# Antibody Fv substitutions at a site on ribosomal protein L19

A lone tryptophan marks this site on ribosomal protein L19 from Spiralia. It sits in a strand, with an isoleucine and a proline nearby, while the rest of the site is rich in acidic residues and lysines. All structures and effects on binding described here come from computation, not experiment.

Target sequence: MSTLRLQKRLASKVLKCGKNKIWLDPNETNEIANANSRQNIRKLVKDGLIIRKPVKVPSRARVRKNAEARRKGRHMGHGKRKGS

Starting Fv: VH: DVQLQESGPSLVKPSQTLSLTCSVTGDSISIRKWSWIRKFPGNRLEYMGYVKDNGSTYYNPSLKSRISITRDTSKNQYYLDLNSVTTEDTATYYCANRTGIYWGQGTLVTVSA VL: DIVLTQSPATLSVTPGNSVSLSCRASQSVDFLLHWYQQKSHESPRLLIKYLYQHYSGIPSRFSGSGSGTDFTLSINSVETEDFGMYFCQQAGTSPATFGGGTKLEIK

Folding the sequences together gives this model.
């Protein structure tokens, strides 16, 4: 709730993703707040305190799907892939 | 490449302090965060705590101030002290980095009269 | 503390078949859920971090999925080297906690 806006902006530049994809460890806000350079941010990324959130896994299916693997195969033929 | 190695006694008597050393090669301990984790008989794992790069620590509340994690940056080692042990502290003790990528081989410590 | 409940406790499988291992959290851990493998007499090995990101060198037959409180590790076409213990771990709330493990054994 405090303002880690600088840190999120720096992390967005370091991790090359939008600010909404940046996770800051809520249990380490004091340490994160002390980071005020891209080098400091890179260290926090390496320590796991700042993370680029994983790609959102679509659970749709709605379309599909199925969203649940209710079908047999606990392994799905095309999981979360979208063209890659 | 980063390697971690636990060392210390394999047998400790109840009420004594369990003291272990983790020796780290391939990285400086002063720039990372380092953990102790133990595995009880029956395969239950417990995260005990870690020491930060600035020397401050986090301890699992379940250990209730019995635990101390310290380091010696000149030896590139960090340490576990667990006070007032009982037979329930018998476990394999691992050192590891905070993100769980590098682990030591583990050392079994038995607490027995 | 967040409790992670892994099921089943033991899973017997014939090599070549696929399996899914379950991990359920007592409250949301967001995407901060990791999976470790531990074979007899070895240290834990990180397989999957942050729900479904493979750690370097992990075979593609391992995959993670799930969100919030319900998580799954899937192993497609189990190989004999895959037998051992599997643990989930959450890092979303301190203290970090582990599940009780699932033993994967040959049927």
């Amino acid at each position: 709730m405090s303002t880690l806006r600088l840190q999120k902006r720096l992390a967005s530049k370091v991790l090359k993703c939008g600010k909404n994809k940046i996770w800051l460890d809520p249990n380490e806000t004091n340490e994160i707040a002390n980071a005020n350079s891209r080098q400091n941010i890179r260290k926090l990324v390496k320590d796991g305190l700042i993370i680029r959130k994983p790609v959102k896994v679509p659970s749709r299916a709605r379309v599909r799907k199925n969203a649940e693997a209710r079908r047999k195969g606990r392994h799905m033929g095309h999981g979360k892939r979208k063209g890659s | 490449d980063v390697q971690l190695q636990e060392s210390g006694p394999s047998l400790v008597k109840p009420s004594q302090t369990l003291s272990l050393t983790c020796s780290v090669t391939g990285d400086s301990i002063s720039i990372r965060k380092w953990s102790w984790i133990r595995k009880f008989p029956g395969n239950r794992l417990e995260y005990m705590g870690y020491v930060k790069d600035n020397g401050s620590t986090y301890y699992n509340p379940s250990l209730k101030s019995r635990i101390s994690i310290t380091r010696d940056t000149s030896k590139n080692q960090y340490y576990l002290d667990l006070n007032s042990v009982t037979t329930e502290d018998t476990a394999t003790y691992y050192c590891a980095n905070r993100t769980g990528i590098y682990w030591g081989q583990g050392t079994l410590v038995t607490v027995s009269a | 503390d967040i409790v992670l409940t892994q099921s089943p406790a033991t899973l017997s499988v014939t090599p070549g078949n696929s399996v899914s291992l379950s991990c359920r959290a007592s409250q949301s851990v967001d995407f901060l859920l990791h999976w470790y493998q531990q074979k007899s007499h070895e240290s834990p090995r990180l397989l999957i971090k942050y729900l479904y990101q493979h750690y370097s060198g992990i075979p593609s037959r391992f995959s993670g999925s799930g969100s919030g409180t319900d998580f799954t590790l899937s192993i497609n076409s189990v190989e004999t080297e895959d037998f051992g213990m599997y643990f989930c771990q959450q890092a979303g709330t301190s203290p970090a906690t582990f599940g009780g493990g699932t033993k994967l054994e040959i049927k």

Numbering is sequential along each chain. Binder residues carry the prefix HC (heavy chain) or LC (light chain), and unprefixed residues belong to the target. Each variant is compared with the template, the best design up to that point.

In the starting model, LC F31, L32, Y50 and Y52 cover a patch that includes W23, I51 and P54. The heavy chain faces the charged region, where HC K33 pairs with E31 and D47, HC K52 with E28 and E31, HC D53 with K43, and HC R98 with D25.

## The charged region and the aromatic patch

HC K33R with LC L32H/Y52L ranks far worse than the starting design. In the template, HC K33 bridges E31 and D47, LC L32 lies against W23, and LC Y52 covers P54 and V57. Arginine keeps the charge but alters its reach, and histidine is more polar than leucine. The variant has no reliable pose, so its contacts cannot be assessed.

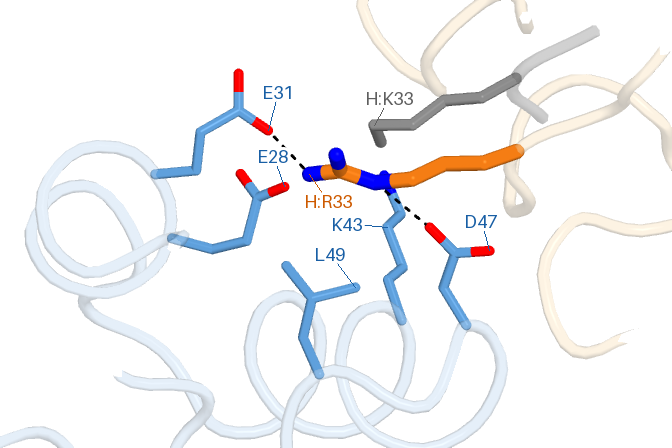
HC K33R near target E31, D47 and L49, with the old side chain in gray, the new one in orange and target residues in blue. Each close-up shows one of several predicted models, with close polar atoms joined by dashes; only those that persist from model to model count as bonds in the text.

LC F31Y/L32I/G92D is a much poorer predicted binder. LC F31 normally rests on W23, I51, K53 and P54, and LC G92 just grazes N27. An added hydroxyl, altered branching and a new charge could each disturb the fit, but the pose is too uncertain to tell.

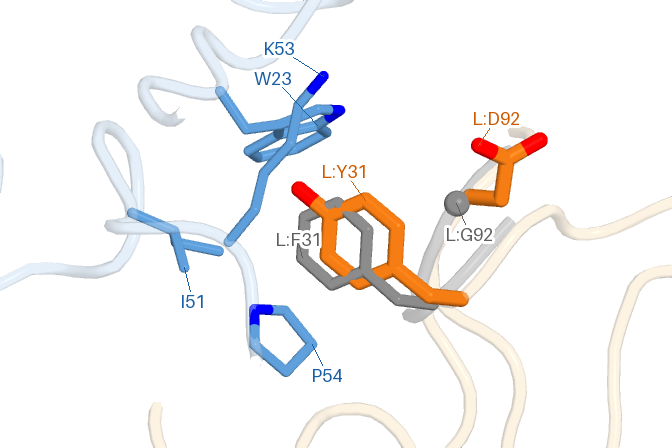
LC F31Y/G92D laid onto the template pose, with target W23, I51, K53 and P54.

HC I31E/K52S with LC Y52N ranks worse, and the pose shifts. HC E31 comes to rest against K43, which the isoleucine hardly reached. However, HC S52 offers a hydrogen bond to target E31 in place of salt bridges to E28 and E31, and LC N52 only brushes P54 and K56. These losses plausibly outweigh the gain.

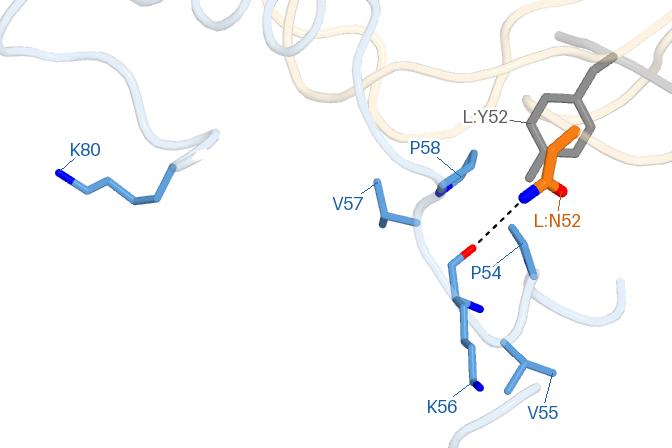
LC Y52N beside target P54, K56 and V57.

The pairing of HC R32G with LC Y52T is predicted to be harmful. Glycine removes a like charge near K46, but also the side chain that lay against it, and threonine offers less surface to P54 and V57 than tyrosine. No dependable pose shows which change matters.

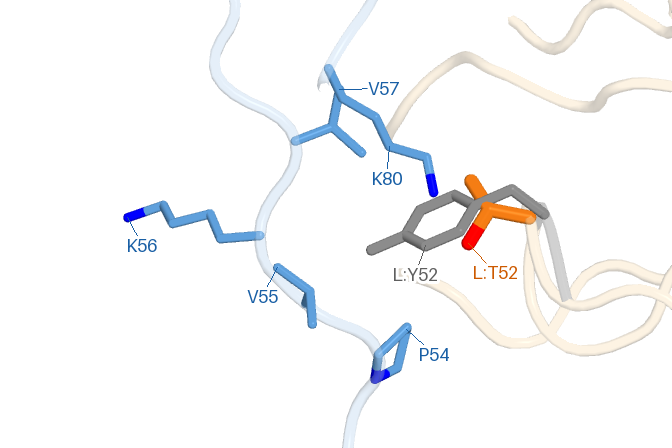
LC Y52T laid onto the template pose near target P54 and V57.

HC K33A/R98Q/T99S also ranks worse, with its placement unresolved. It removes the charges that paired with D25, E31 and D47, and trims a threonine at the edge of K46, D47 and G48. Lost charge pairing is a reasonable suspect.

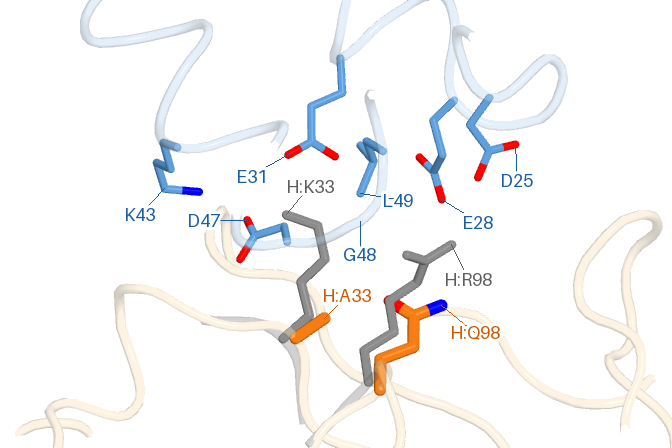
HC K33A/R98Q laid onto the template pose, with target D25, E31 and D47.

Combining HC R32G with LC Y50I gives a far poorer predicted binder. The arginine against K46 is again deleted, and a β-branched side chain replaces the ring on I51. The model cannot place this variant with confidence, leaving the size of the drop unexplained.

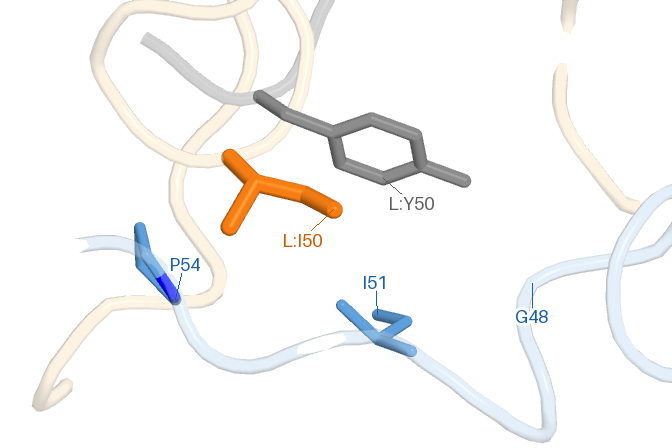
LC Y50I near target G48, I51 and P54.

## The helix bearing K43 and D47, and its surroundings

HC I31R/R32Y/D53G ranks below the template. It puts a positive charge near K43, exchanges the arginine on K46 for a ring, and removes the aspartate paired with K43. The area may become less hospitable to that lysine, although no trustworthy pose confirms this.

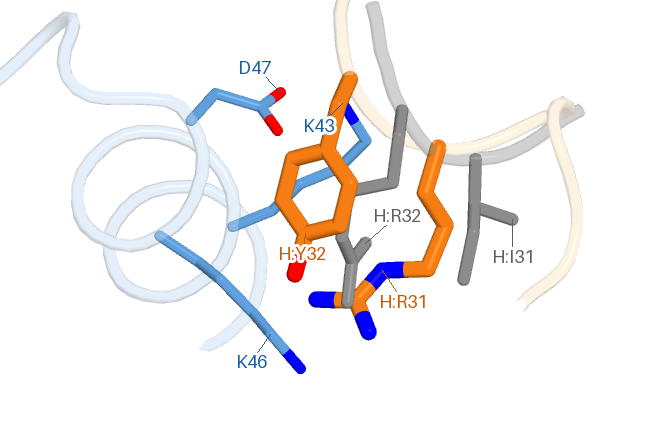
HC I31R/R32Y laid onto the template pose, facing target K43, K46 and D47.

HC K52R with LC F31Y is predicted to be harmful. Both substitutions are conservative, but one alters the lysine bridging E28 and E31, and the other the ring spanning W23 to P54. The pose is again uncertain, and either position may be sensitive to shape.

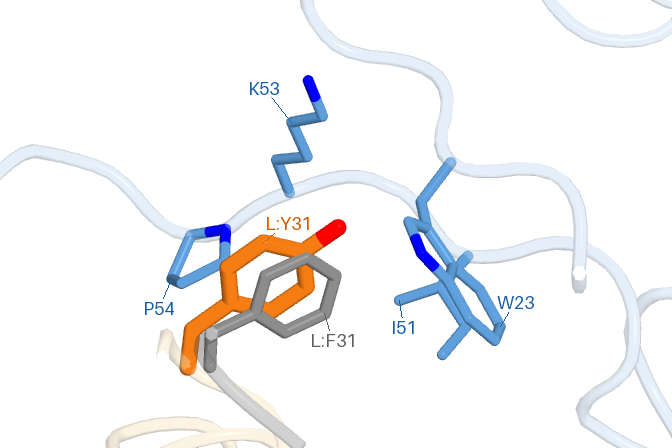
LC F31Y among target W23, I51, K53 and P54.

HC I31E/K33F ranks far better and becomes the template. HC E31 forms a salt bridge with K43, while HC D53 loses its own. HC F33 gives up the lysine's salt bridges but packs against target E31, D47 and L49, and makes a backbone hydrogen bond to D47. Nearby, HC Y50 and K52 settle against E28, and HC N54 gains a hydrogen bond to target E31.

The ring probably suits the nonpolar surface formed by L49 and the stems of the acidic side chains, and it removes a positive charge near K43. Neither substitution is tested alone, so the credit is shared.

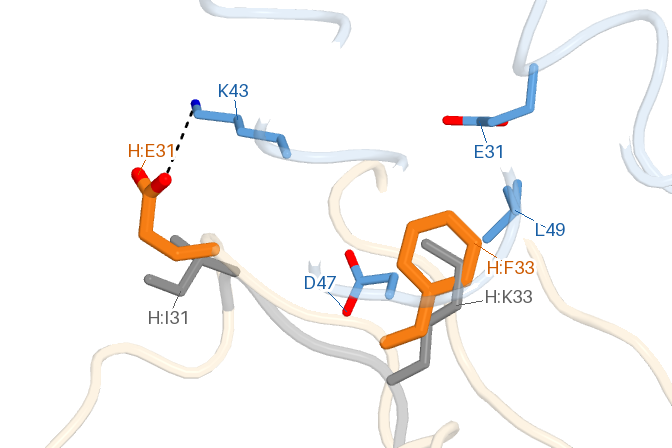
HC I31E/K33F with target E31, K43, D47 and L49.

## D25 and the strands bearing W23 and I51

HC R98Y with LC Y52N/G92F is predicted to be very harmful. HC Y98 stays on L49 but loses the arginine's salt bridge to D25 and its hydrogen bonds to the D47 and G48 backbone. LC N52 retains little contact with P54. A new backbone hydrogen bond from LC F92 to N27 apparently cannot compensate.

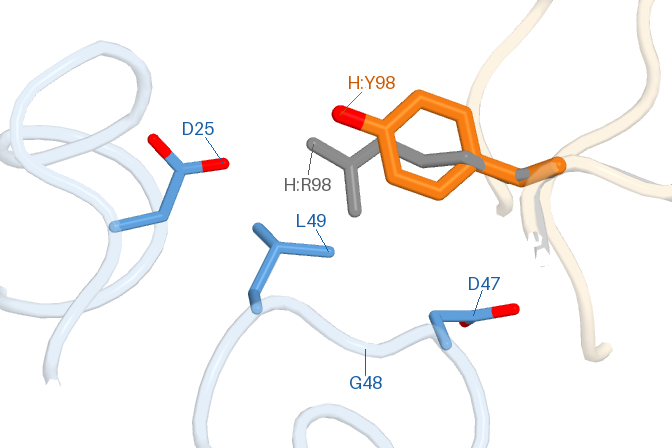
HC R98Y near target D25, D47, G48 and L49.

HC S30A with LC L32V/Y50L is a better predicted binder and is carried forward as the template. LC V32 touches I51 as well as W23, and LC L50 keeps I51 while giving up P54. HC K52 gains packing on target E31, and LC S94 on N27. HC position 30 makes no steady contact before or after. Smaller aliphatic side chains may let the light chain sit closer, though the individual effects are not separated.

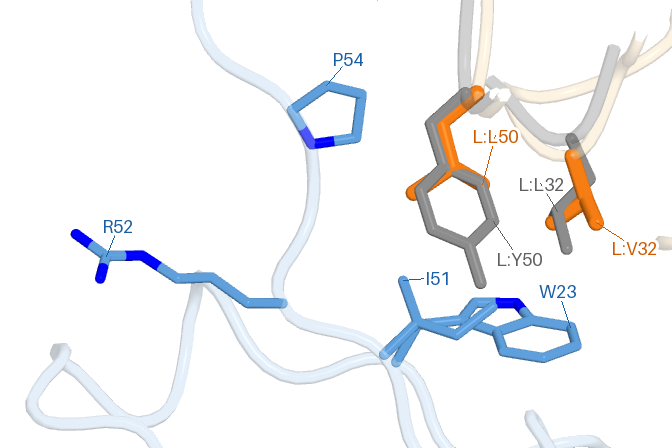
LC L32V/Y50L beside target W23, I51 and P54.

HC R98Y with LC L50Y/T93S ranks far worse. HC Y98 hydrogen-bonds to D25 but supplies neither the salt bridge nor the bond to the D47 backbone. The restored LC Y50 still meets I51, and LC S93 merely skims N27. HC K52 loses its salt bridge to target E31 and LC V32 loses I51, suggesting that the disturbance spreads.

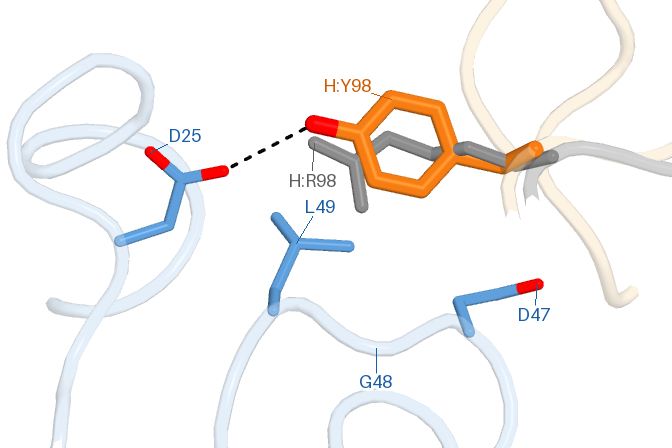
HC R98Y with target D25, D47 and L49.

## The D25–E31 stretch and the edges of the site

HC Y50K with LC F31L/G92L is a much poorer predicted binder. HC K50 trades a hydrogen bond and packing on E28 for a salt bridge, and LC L92 gains a backbone hydrogen bond to N27. LC L31, however, loses all the steady contacts of the phenylalanine, while LC V32 leaves I51 and LC S94 no longer packs on N27. The uncovered patch is the likeliest cost.

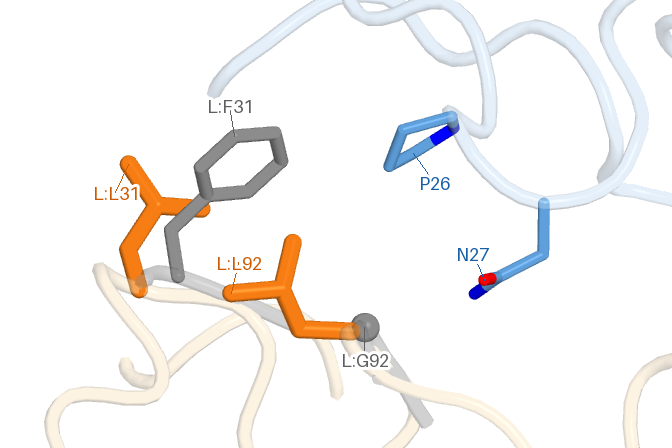
LC F31L/G92L near target P26 and N27, with the template laid onto the variant's pose.

HC N54S/R98Y ranks far below the template. The shorter HC S54 loses the hydrogen bond to target E31, and HC K52 loses its salt bridge there. HC Y98 again makes only a neutral bond to D25, so charge pairing appears weakened at both acids.

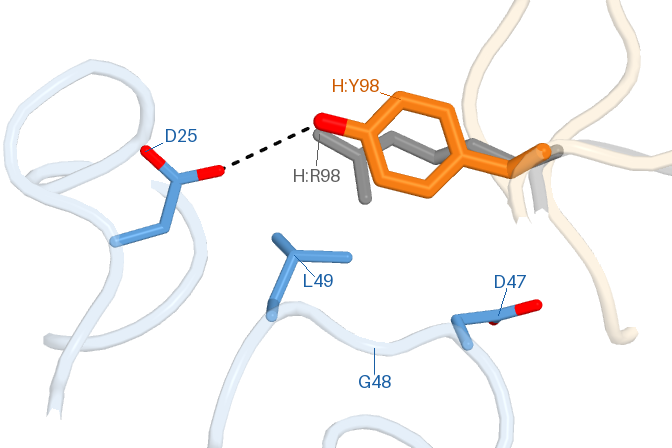
HC R98Y facing target D25, G48 and L49.

LC Y52N/G92F is predicted to be strongly harmful, even with HC R98 intact. LC N52 scarcely reaches P54, LC F92 makes only glancing contact with W23 and N27, and LC V32 loses I51. Ring-on-proline packing is probably missed, and the added bulk at LC position 92 brings no firm contact in return.

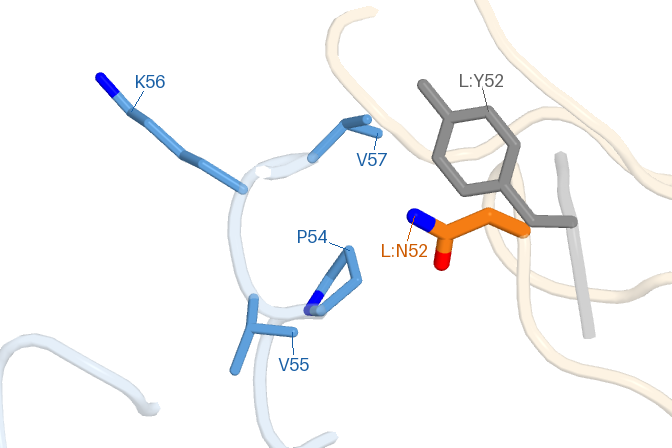
LC Y52N beside target P54, V55 and V57.

HC R98Y/T99N ranks far worse. HC N99 keeps the threonine's packing on D47 and adds a hydrogen bond to the K46 backbone, while HC Y98 lies against D47 and L49 and hydrogen-bonds to D25. Despite the added contacts, the arginine's salt bridge and backbone bond are gone, which suggests that their chemistry is hard to replace.

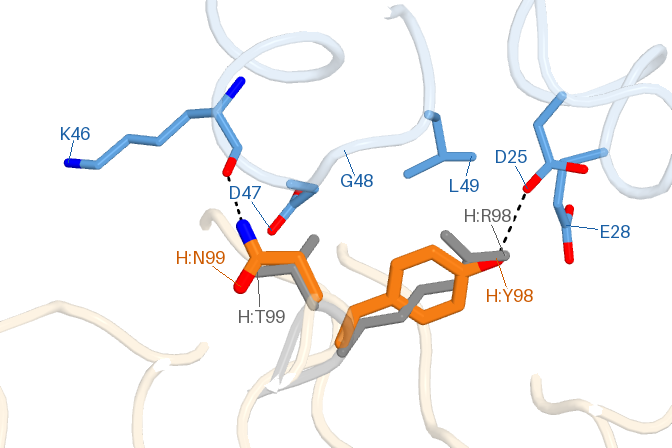
HC R98Y/T99N near target D25, K46, D47 and L49, with the template laid onto the variant's pose.

HC R98Y with LC A91L/T93S gives a far poorer predicted binder. LC L91 and S93 reach the target only lightly, much like the residues they replace. The salt bridges from HC position 98 to D25 and from HC K52 to target E31 are lost, as is LC V32 packing on I51. Every variant containing HC R98Y ranks far worse, which implicates this substitution, although it never appears alone.

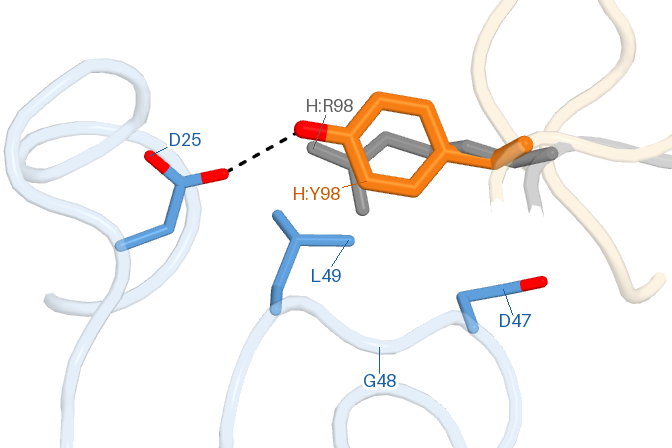
HC R98Y among target D25, D47, G48 and L49.

## What the site favors

The best design carries HC S30A/I31E/K33F and LC L32V/Y50L. It ranks far better than the start, and its interface is modelled with confidence.

Final Fv: VH: DVQLQESGPSLVKPSQTLSLTCSVTGDSIAERFWSWIRKFPGNRLEYMGYVKDNGSTYYNPSLKSRISITRDTSKNQYYLDLNSVTTEDTATYYCANRTGIYWGQGTLVTVSA VL: DIVLTQSPATLSVTPGNSVSLSCRASQSVDFVLHWYQQKSHESPRLLIKLLYQHYSGIPSRFSGSGSGTDFTLSINSVETEDFGMYFCQQAGTSPATFGGGTKLEIK

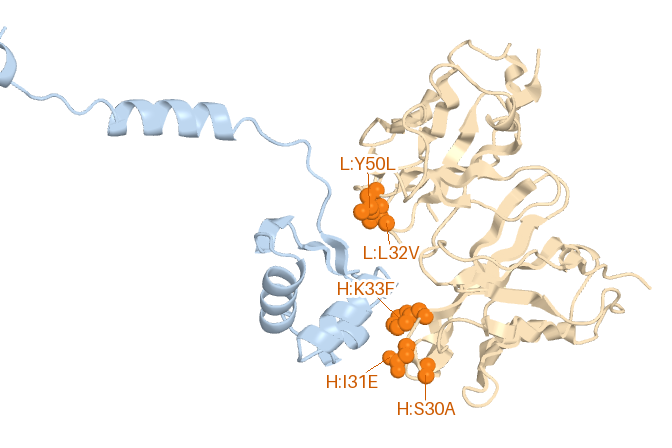
The final complex, with the target in pale blue, the binder in pale orange and side chains that differ from the start as orange spheres.

In the charged region, the predictions favor arginine at HC 98 for D25 and the D47 backbone, and lysine at HC 52 for E28 and E31, supported by HC Y50 and N54. They also favor glutamate at HC 31 opposite K43, together with phenylalanine at HC 33 over L49. Acidic neighbors therefore do not always call for a basic side chain.

On the W23, I51 and P54 patch, the models prefer phenylalanine at LC 31, tyrosine at LC 52, and valine and leucine at LC 32 and 50. They argue against neutralizing HC R98 or K52, replacing the rings at LC 31 and 52, or adding bulk at LC 91 and 92. Because every variant combines substitutions, these preferences are firmer for the combinations than for any single position.